# A minibinder against a CarD-like/TRCF domain protein, variant by variant

Our target is a CarD-like/TRCF RNAP-interacting domain-containing protein from Eubacteriales.

Here is its sequence: MYQAGEFIVYGTNSVCRVESIGKPPFETEEDKLYYTLVPVTGTETIYIPTDSPVFTRPVISREKAEELINSIPDIEEDHFVCHSVRMANEHYQAALQSHDCEELVQLIKTVYAKSRRHGRRVSQVDQRYRKRAEELLNSELSVALGIPLKEVPAYINQRIGKLEKKTAKKTAE

And here is the starting minibinder: QPPRTAAERLLELLGREIADHPEATIRVRRADGIRKIRAEVGATVFRLDVDERRAAAGDPTPEEQGLRALAAFRRRLRQ

Computed backbone of the complex, before any changes:
């Protein structure tokens, strides 16, 4: 059971702060406890029962976030090929529903690689899922690293640049 | 004790409709005099925008629209 002030991943929808645990602003005849969740982005308030079967987990630690970032160059692109919007949706949805940051990175890298290879073959479905994966990943990393959301991409790029210099130096020794 | 607004009454009724669905999510937002109410139960989605100014002025339309939307949502939940 989460405590007020914790940050969690809720479903495939958002990274949220647990604002409170208690009765919601609407009454039911059941004496159920609800989490009041506030997404780190946007202006909504979200209410779910504390026994919701929808996936939740804590936001990853700073240590895990740094490990993830260090691994980004080694995460391989997905070579998935499909000929229908339905199959593309199913493929990307499976990645989101893994609730795994590495799967989000793979999705993002796959779409960017697709655009660089063909320049014009990135579909609206590809773009929509890439944008969604970036929002989720950056929101979680922002919380885990303790930095503003808009600074997350620059932080990642700086860290990857330092790793490449360190690897090149080690290889030359 | 202030009287309940149309949006509050509709939200209470929505809470009762989803009481047996622990997977349900209720999202509430307010913008420009509109109470935006959303609920998700799996793939089944409830959407309602309640014009709080019209409701406060005694216009029954926002609440009537909300009750109709709730009835449709209830029917879809049975599927």
């Amino acid at each position: 059971m989460y405590q007020a002030g914790e940050f969690i991943v809720y479903g495939t929808n958002s990274v949220c702060r647990v604002e409170s645990i208690g009765k919601p602003p609407f009454e039911t005849e059941e004496d159920k406890l609800y989490y009041t969740l506030v997404p780190v982005t946007g202006t909504e308030t979200i209410y779910i029962p504390t026994d919701s079967p929808v996936f939740t987990r804590p936001v990853i630690s700073r240590e895990k976030a740094e490990e993830l970032i260090n691994s980004i160059p080694d995460i391989e692109e997905d070579h998935f090929v499909c000929h229908s919007v339905r199959m593309a949706n199913e493929h990307y949805q499976a990645a989101l529903q893994s609730h795994d940051c590495e799967e989000l990175v793979q999705l993002i890298k796959t779409v960017y690689a697709k655009s660089r290879r063909h320049g014009r073959r990135v579909s609206q479905v590809d773009q929509r899922y890439r944008k969604r994966a970036e929002e989720l990943l950056n929101s979680e990393l922002s919380v885990a690293l303790g930095i503003p959301l808009k600074e997350v991409p620059a932080y990642i790029n700086q860290r990857i640049g330092k790793l490449e210099k360190k690897t090149a130096k080690k290889t030359a020794e | 004790q202030p009287p309940r607004t149309a949006a509050e009454r509709l939200l209470e009724l929505l809470g009762r409709e989803i009481a047996d669905h622990p997977e349900a999510t209720i999202r509430v937002r307010r913008a420009d005099g509109i109470r935006k109410i959303r609920a998700e139960v799996g793939a089944t989605v409830f959407r309602l925008d309640v014009d709080e100014r019209r409701a406060a002025a005694g216009d029954p339309t926002p609440e009537e629209q909300g009750l109709r939307a709730l009835a449709a949502f209830r029917r879809r939940l049975r599927q």

Every structure and outcome we discuss is a computational prediction, and none comes from an assay.

## 1. Arg78Ala

We begin in the binder's third helix with Arg78Ala, a change that seems to do nothing for predicted binding. Neither the long, charged arginine nor the small alanine holds a lasting contact with the target, which may explain the indifference. Elsewhere, the binder's Glu12 settles against the target's Glu27, with no apparent benefit. Our parent sequence, meaning the best design so far, stays as it is.

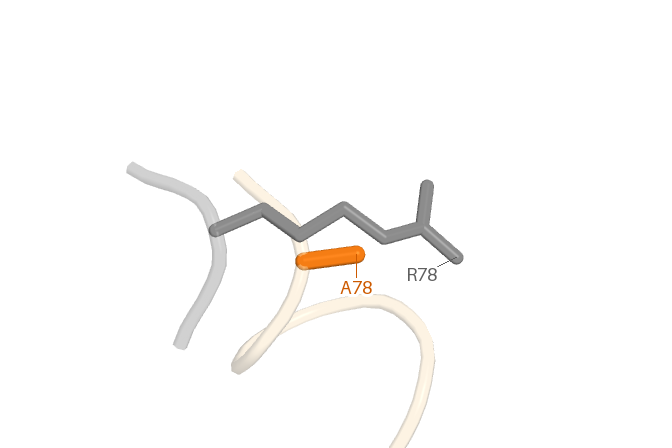
Arg78Ala, with the old side chain gray and the new one orange; target residues are blue in these close-ups, though none is near enough to appear here. The close-ups each come from a single predicted structure, whose polar contacts are dashed; the text follows the consensus of the predictions, so the two can differ.

## 2. Lys36Phe

With Lys36Phe, in its second strand, the binder likely ranks above the parent sequence. We are exchanging a flexible positive side chain for an aromatic ring, yet neither steadily touches the target in this comparison, so the contacts don't explain the gain. Phenylalanine generally suits strands and might support the binder's own fold. We carry Phe36 forward.

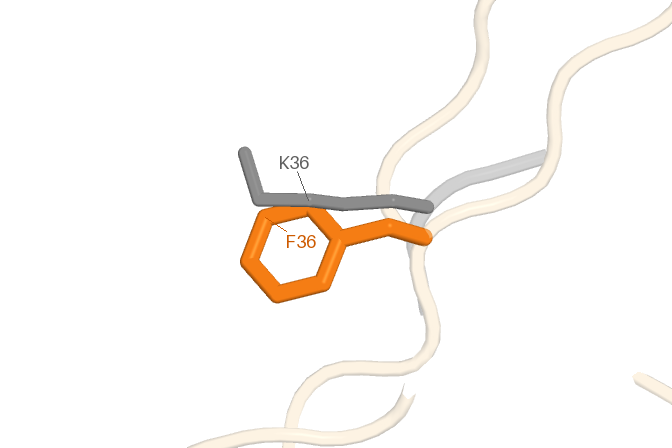
Lys36Phe, with no target residue close enough to be drawn.

## 3. Ala19Ile and Glu23Lys

For the variant combining Ala19Ile and Glu23Lys, predicted target affinity is far lower than for the parent sequence. Before the change, Ala19 in the binder's first helix has a backbone hydrogen bond to the target's Lys32, and Glu23, in the following loop, rests on the target's Pro53.

Afterward, the binder cannot be placed reliably, so we have no new contacts to inspect. A branched isoleucine may crowd the helix, or the charge reversal may disturb the loop, but we cannot separate the two. We keep neither.

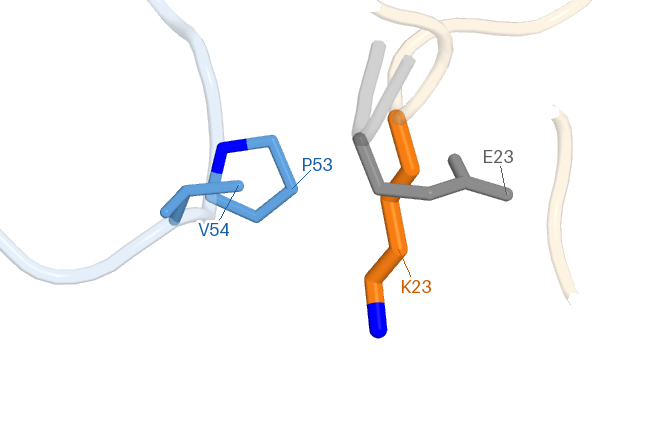
Glu23Lys, shown with the target's Pro53 and Val54.

## 4. Val28Ala

The Val28Ala variant's affinity for the target is estimated to be lower than that of the parent sequence. Val28 sits in the binder's first strand, where its backbone hydrogen-bonds to that of the target's Thr45 and its side chain lies against the target's Tyr47. Alanine preserves the backbone bond but loses touch with the tyrosine. This suggests that strand pairing benefits from a nonpolar side chain large enough to reach the ring. Valine stays.

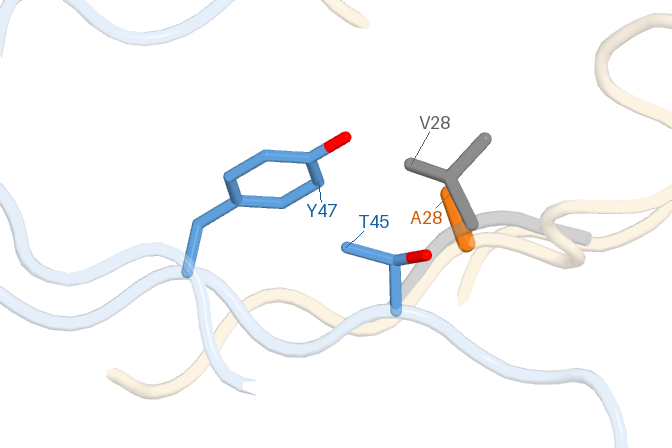
Val28Ala, beside the target's Thr45 and Tyr47.

## 5. Leu13Arg

Next comes Leu13Arg, in the first helix, and the prediction is an improvement on the parent sequence. Neither residue engages the target consistently, but look at what happens around it. The binder's Leu11 now meets the target's Pro25, its Glu12 hydrogen-bonds to the backbone of target Glu27, and its Arg29 forms a salt bridge with target Glu44. The benefit may be indirect, perhaps through a small shift in the binder's seating or added positive charge near an acidic surface. Arg13 joins the parent sequence.

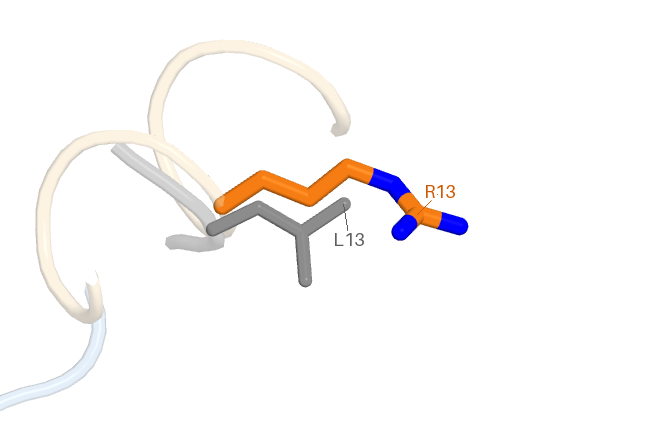
Leu13Arg, with no target residue within drawing distance.

## 6. Glu12Asp

The Glu12Asp change, one position back along the helix, seems to help predicted binding. Aspartate keeps the negative charge on a side chain one carbon shorter. It still touches the target's Glu27 and hydrogen-bonds to its backbone, and the like charges remain close. Contact with target Phe26 goes, as does binder Leu11's contact with target Pro25.

Farther along, the binder's Ala19 gains packing against target Glu29 and a backbone hydrogen bond to target Lys32. One reading is that the shorter side chain lets the helix settle more favorably along this target loop. We adopt Asp12.

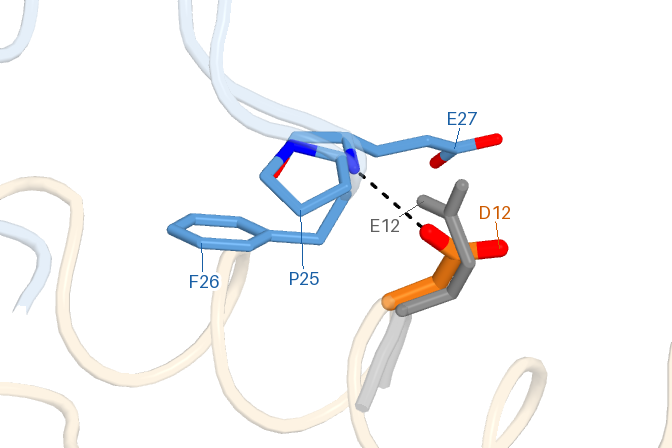
Glu12Asp, with the target's Pro25, Phe26 and Glu27.

## 7. Asp12Val

With Asp12Val, the binder likely ranks far below the parent sequence. You might expect that removing a negative charge beside the target's Glu27 would help. But although valine still touches that residue, its side chain cannot hydrogen-bond to the backbone. The binder's Ala19 also lets go of target Glu29 and Lys32, and its Pro22 loses a backbone hydrogen bond to target Ser52, while its Leu11 regains target Pro25.

Across glutamate, aspartate and valine, the hydrogen bond appears to be worth more than the repulsion costs. We stay with aspartate.

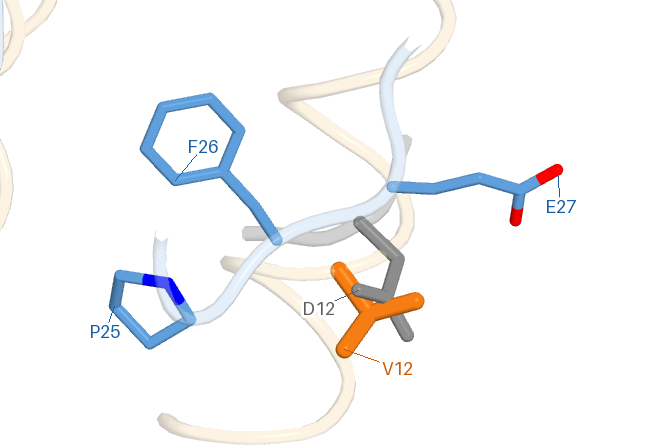
Asp12Val, alongside Pro25, Phe26 and Glu27 of the target.

## 8. Leu11Ser and Thr25Trp

Now take Leu11Ser together with Thr25Trp: against the parent sequence, computed affinity is much lower. In the parent sequence, Leu11 reaches from the first helix to the target's Phe26. Thr25, in the first strand, hydrogen-bonds to the target's Tyr10 and nestles against both that tyrosine and target Ile48.

The variant has no dependable bound arrangement. Serine may be too small and polar for the phenylalanine, while tryptophan lacks threonine's hydroxyl and may not fit. Either or both could be responsible, and we leave both behind.

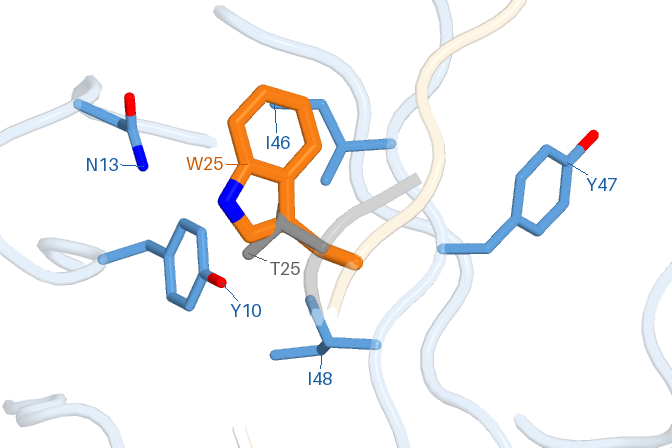
Thr25Trp, among the target's Tyr10, Asn13, Ile46, Tyr47 and Ile48.

## 9. Arg16Asn and Pro22Trp

The affinity of the variant carrying Arg16Asn and Pro22Trp is estimated to be far below that of the parent sequence. Arg16, in the first helix, had a salt bridge with the target's Glu27. Pro22, in the loop, leaned on the target's Pro53 and had a backbone hydrogen bond to target Ser52.

Neutral asparagine cannot make a salt bridge, and tryptophan puts considerable bulk where a compact ring constrained the loop. With no trustworthy placement of this variant, we cannot say which matters more. Neither goes forward.

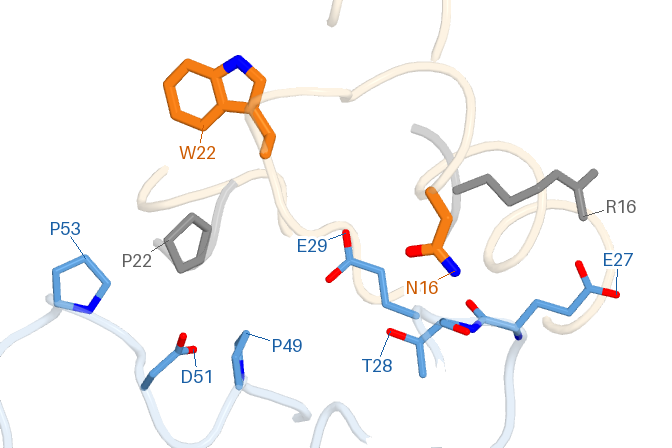
Pro22Trp and Arg16Asn laid onto the earlier design's pose, with the target's Glu27, Thr28, Glu29, Pro49, Asp51 and Pro53.

## 10. Pro22Asp

For Pro22Asp alone, the prediction is essentially no change from the parent sequence. Aspartate retains the backbone hydrogen bond to target Ser52 and trades the contact with target Pro53 for a salt bridge with target Lys32. It also lands near the target's negatively charged Asp51, while binder Arg16 picks up packing against target Glu27. Gains and losses plausibly cancel, so proline appears replaceable, although we keep it.

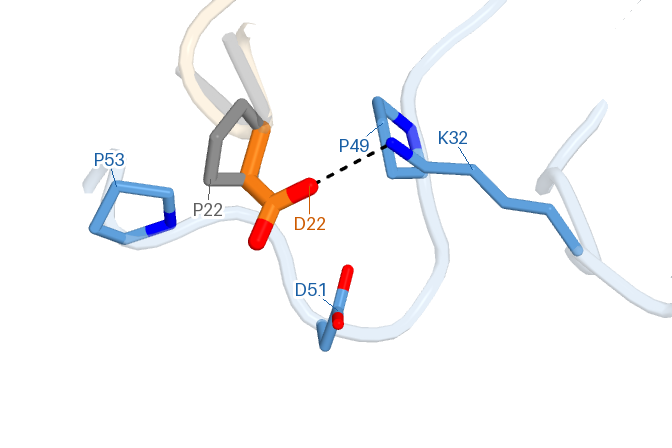
Pro22Asp, with the target's Lys32, Pro49, Asp51 and Pro53.

## 11. Glu40Asp

The Glu40Asp change, in the binder's second strand, seems to make no real difference to modelled binding. Glutamate only grazes the target's Asn13, and the shorter aspartate has no persistent partner on the target. So marginal a contact probably contributes little, and the parent sequence retains Glu40.

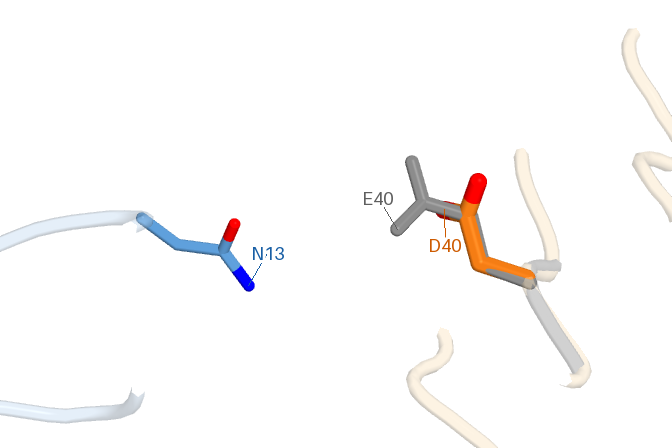
Glu40Asp, shown with the target's Asn13.

## 12. Pro22Asp and Glu23Asp

With both Pro22Asp and Glu23Asp in the loop, the binder likely ranks alongside the parent sequence. Asp22 again pairs with target Lys32 and sits near target Asp51, this time without the hydrogen bond to target Ser52. Asp23 rests on target Pro53, just as glutamate did. Elsewhere, binder Arg16 gains packing against target Glu27, and binder Asp20 is no longer close to the like charge of target Glu29. The loop appears to tolerate these small acidic residues without profiting from them, and we take neither.

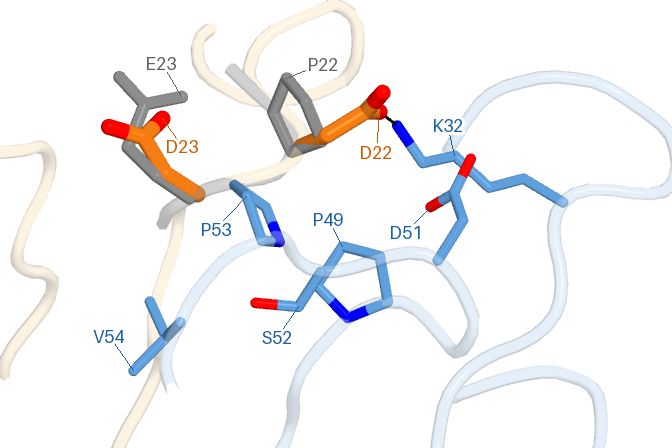
Pro22Asp and Glu23Asp, with the target's Lys32, Pro49, Asp51, Ser52, Pro53 and Val54.

## 13. Arg27Gln

Turning to Arg27Gln, in the first strand, we find predicted affinity far lower than the parent sequence's. Arginine and glutamine both lie against the target's Ile46, so the immediate contacts don't account for the drop. We do have a clue: in the starting design, Arg27 forms a salt bridge with the target's Glu44. Its positive charge may matter even when that bridge is not steadily formed. We hold on to arginine.

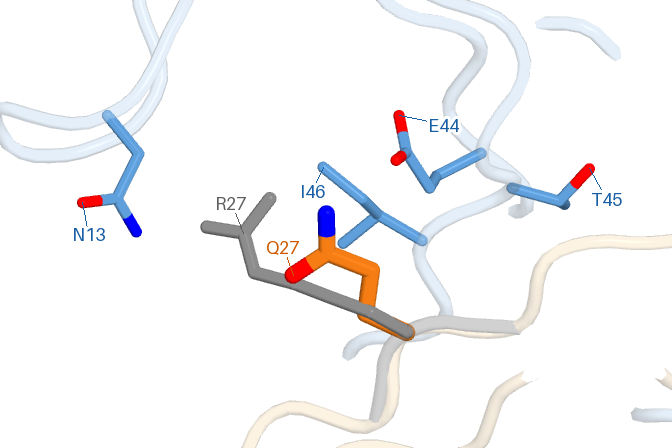
Arg27Gln, with Asn13, Glu44, Thr45 and Ile46 of the target.

## 14. Arg30Val

The Arg30Val variant's affinity is estimated to be close to that of the parent sequence. Arg30, farther along the same strand, hydrogen-bonds to the target's Tyr47, whereas valine makes no lasting contact. Meanwhile, the target's Glu44 changes partners. It loses its salt bridge with binder Arg29 and its contact with binder Phe36, and gains packing and a salt bridge with binder Arg27. That exchange may offset the missing hydrogen bond. Arg30 remains.

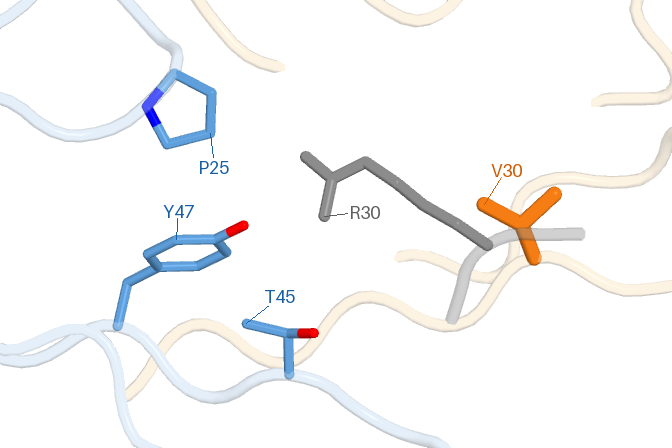
Arg30Val, near the target's Pro25, Thr45 and Tyr47.

## 15. Ile18Thr and Gln65Glu

Pair Ile18Thr in the first helix with Gln65Glu in the third, and the prediction is an improvement on the parent sequence. Ile18 only brushed the target's Tyr34, Gln65 had no stable target contact, and neither new residue makes one.

The other differences lie elsewhere. Binder Arg16 gains packing against target Glu27, and binder Asp20 is no longer near the like-charged target Glu29. Binder Arg27 settles against target Glu44 and takes over the salt bridge from Arg29, while binder Arg30 loses its bond to target Tyr47. We have seen similar shifts without any gain, so they don't fully explain this one, and we cannot credit either replacement alone. We keep both.

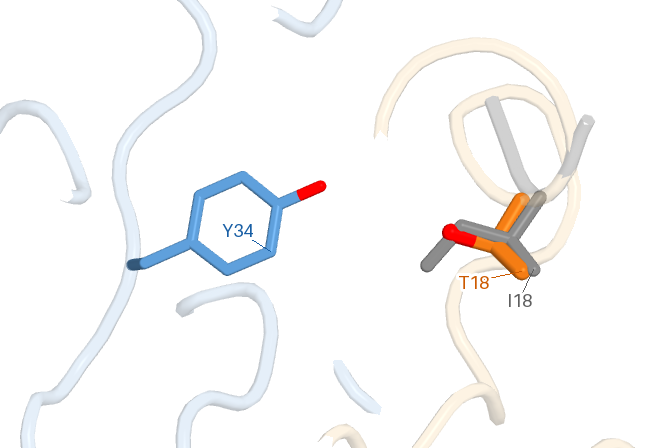
Ile18Thr, shown with the target's Tyr34.

## The resulting design and what the predictions favor

Our best design carries Glu12Asp, Leu13Arg, Ile18Thr, Lys36Phe and Gln65Glu. It ranks far above the start in predicted binding, and its interface is modelled with confidence.

Here is its sequence: QPPRTAAERLLDRLGRETADHPEATIRVRRADGIRFIRAEVGATVFRLDVDERRAAAGDPTPEEEGLRALAAFRRRLRQ

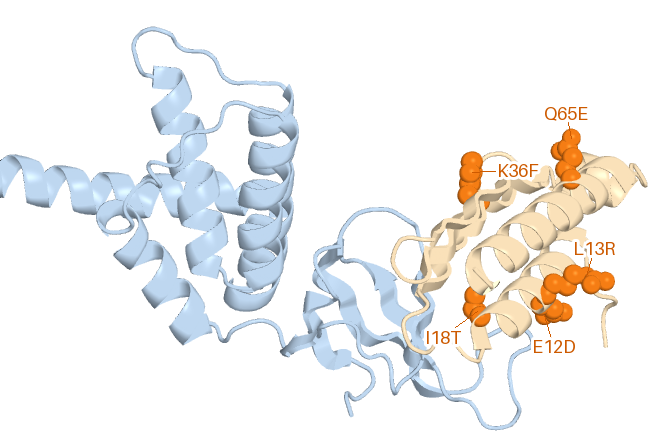
The whole final complex, with the target pale blue, the binder pale orange, and side chains that differ from the start as orange spheres.

So what does this target want? First, the predictions favor a binder strand that pairs with its own, backbone to backbone: binder Ile26 with target Tyr47, and binder Val28 with target Thr45. Both nonpolar side chains meet that tyrosine, and valine does better than alanine at 28. Alongside them, the small, hydroxyl-bearing Thr25 bonds to target Tyr10, and the positive Arg27 lies by target Glu44 and Ile46.

Second, they favor a helix along the target's acidic loop, with hydrophobic Leu11 on target Phe26, a short hydrogen-bonding Asp12 at the backbone of target Glu27, and Arg16 answering that glutamate's charge. The binder's following loop meets target Ser52 and Pro53, accepting proline or aspartate at 22 and an acidic residue at 23. Away from the main contacts, binder Arg13, Phe36 and the pair Thr18 and Glu65 are favored for less certain reasons.

Finally, the predictions argue against valine at binder position 12, glutamine at 27 and alanine at 28. They also disfavor Ala19Ile with Glu23Lys, Leu11Ser with Thr25Trp, and Arg16Asn with Pro22Trp. Each pair adds bulk at one contact while changing the chemistry of another, and those warnings apply to the pairs as a whole.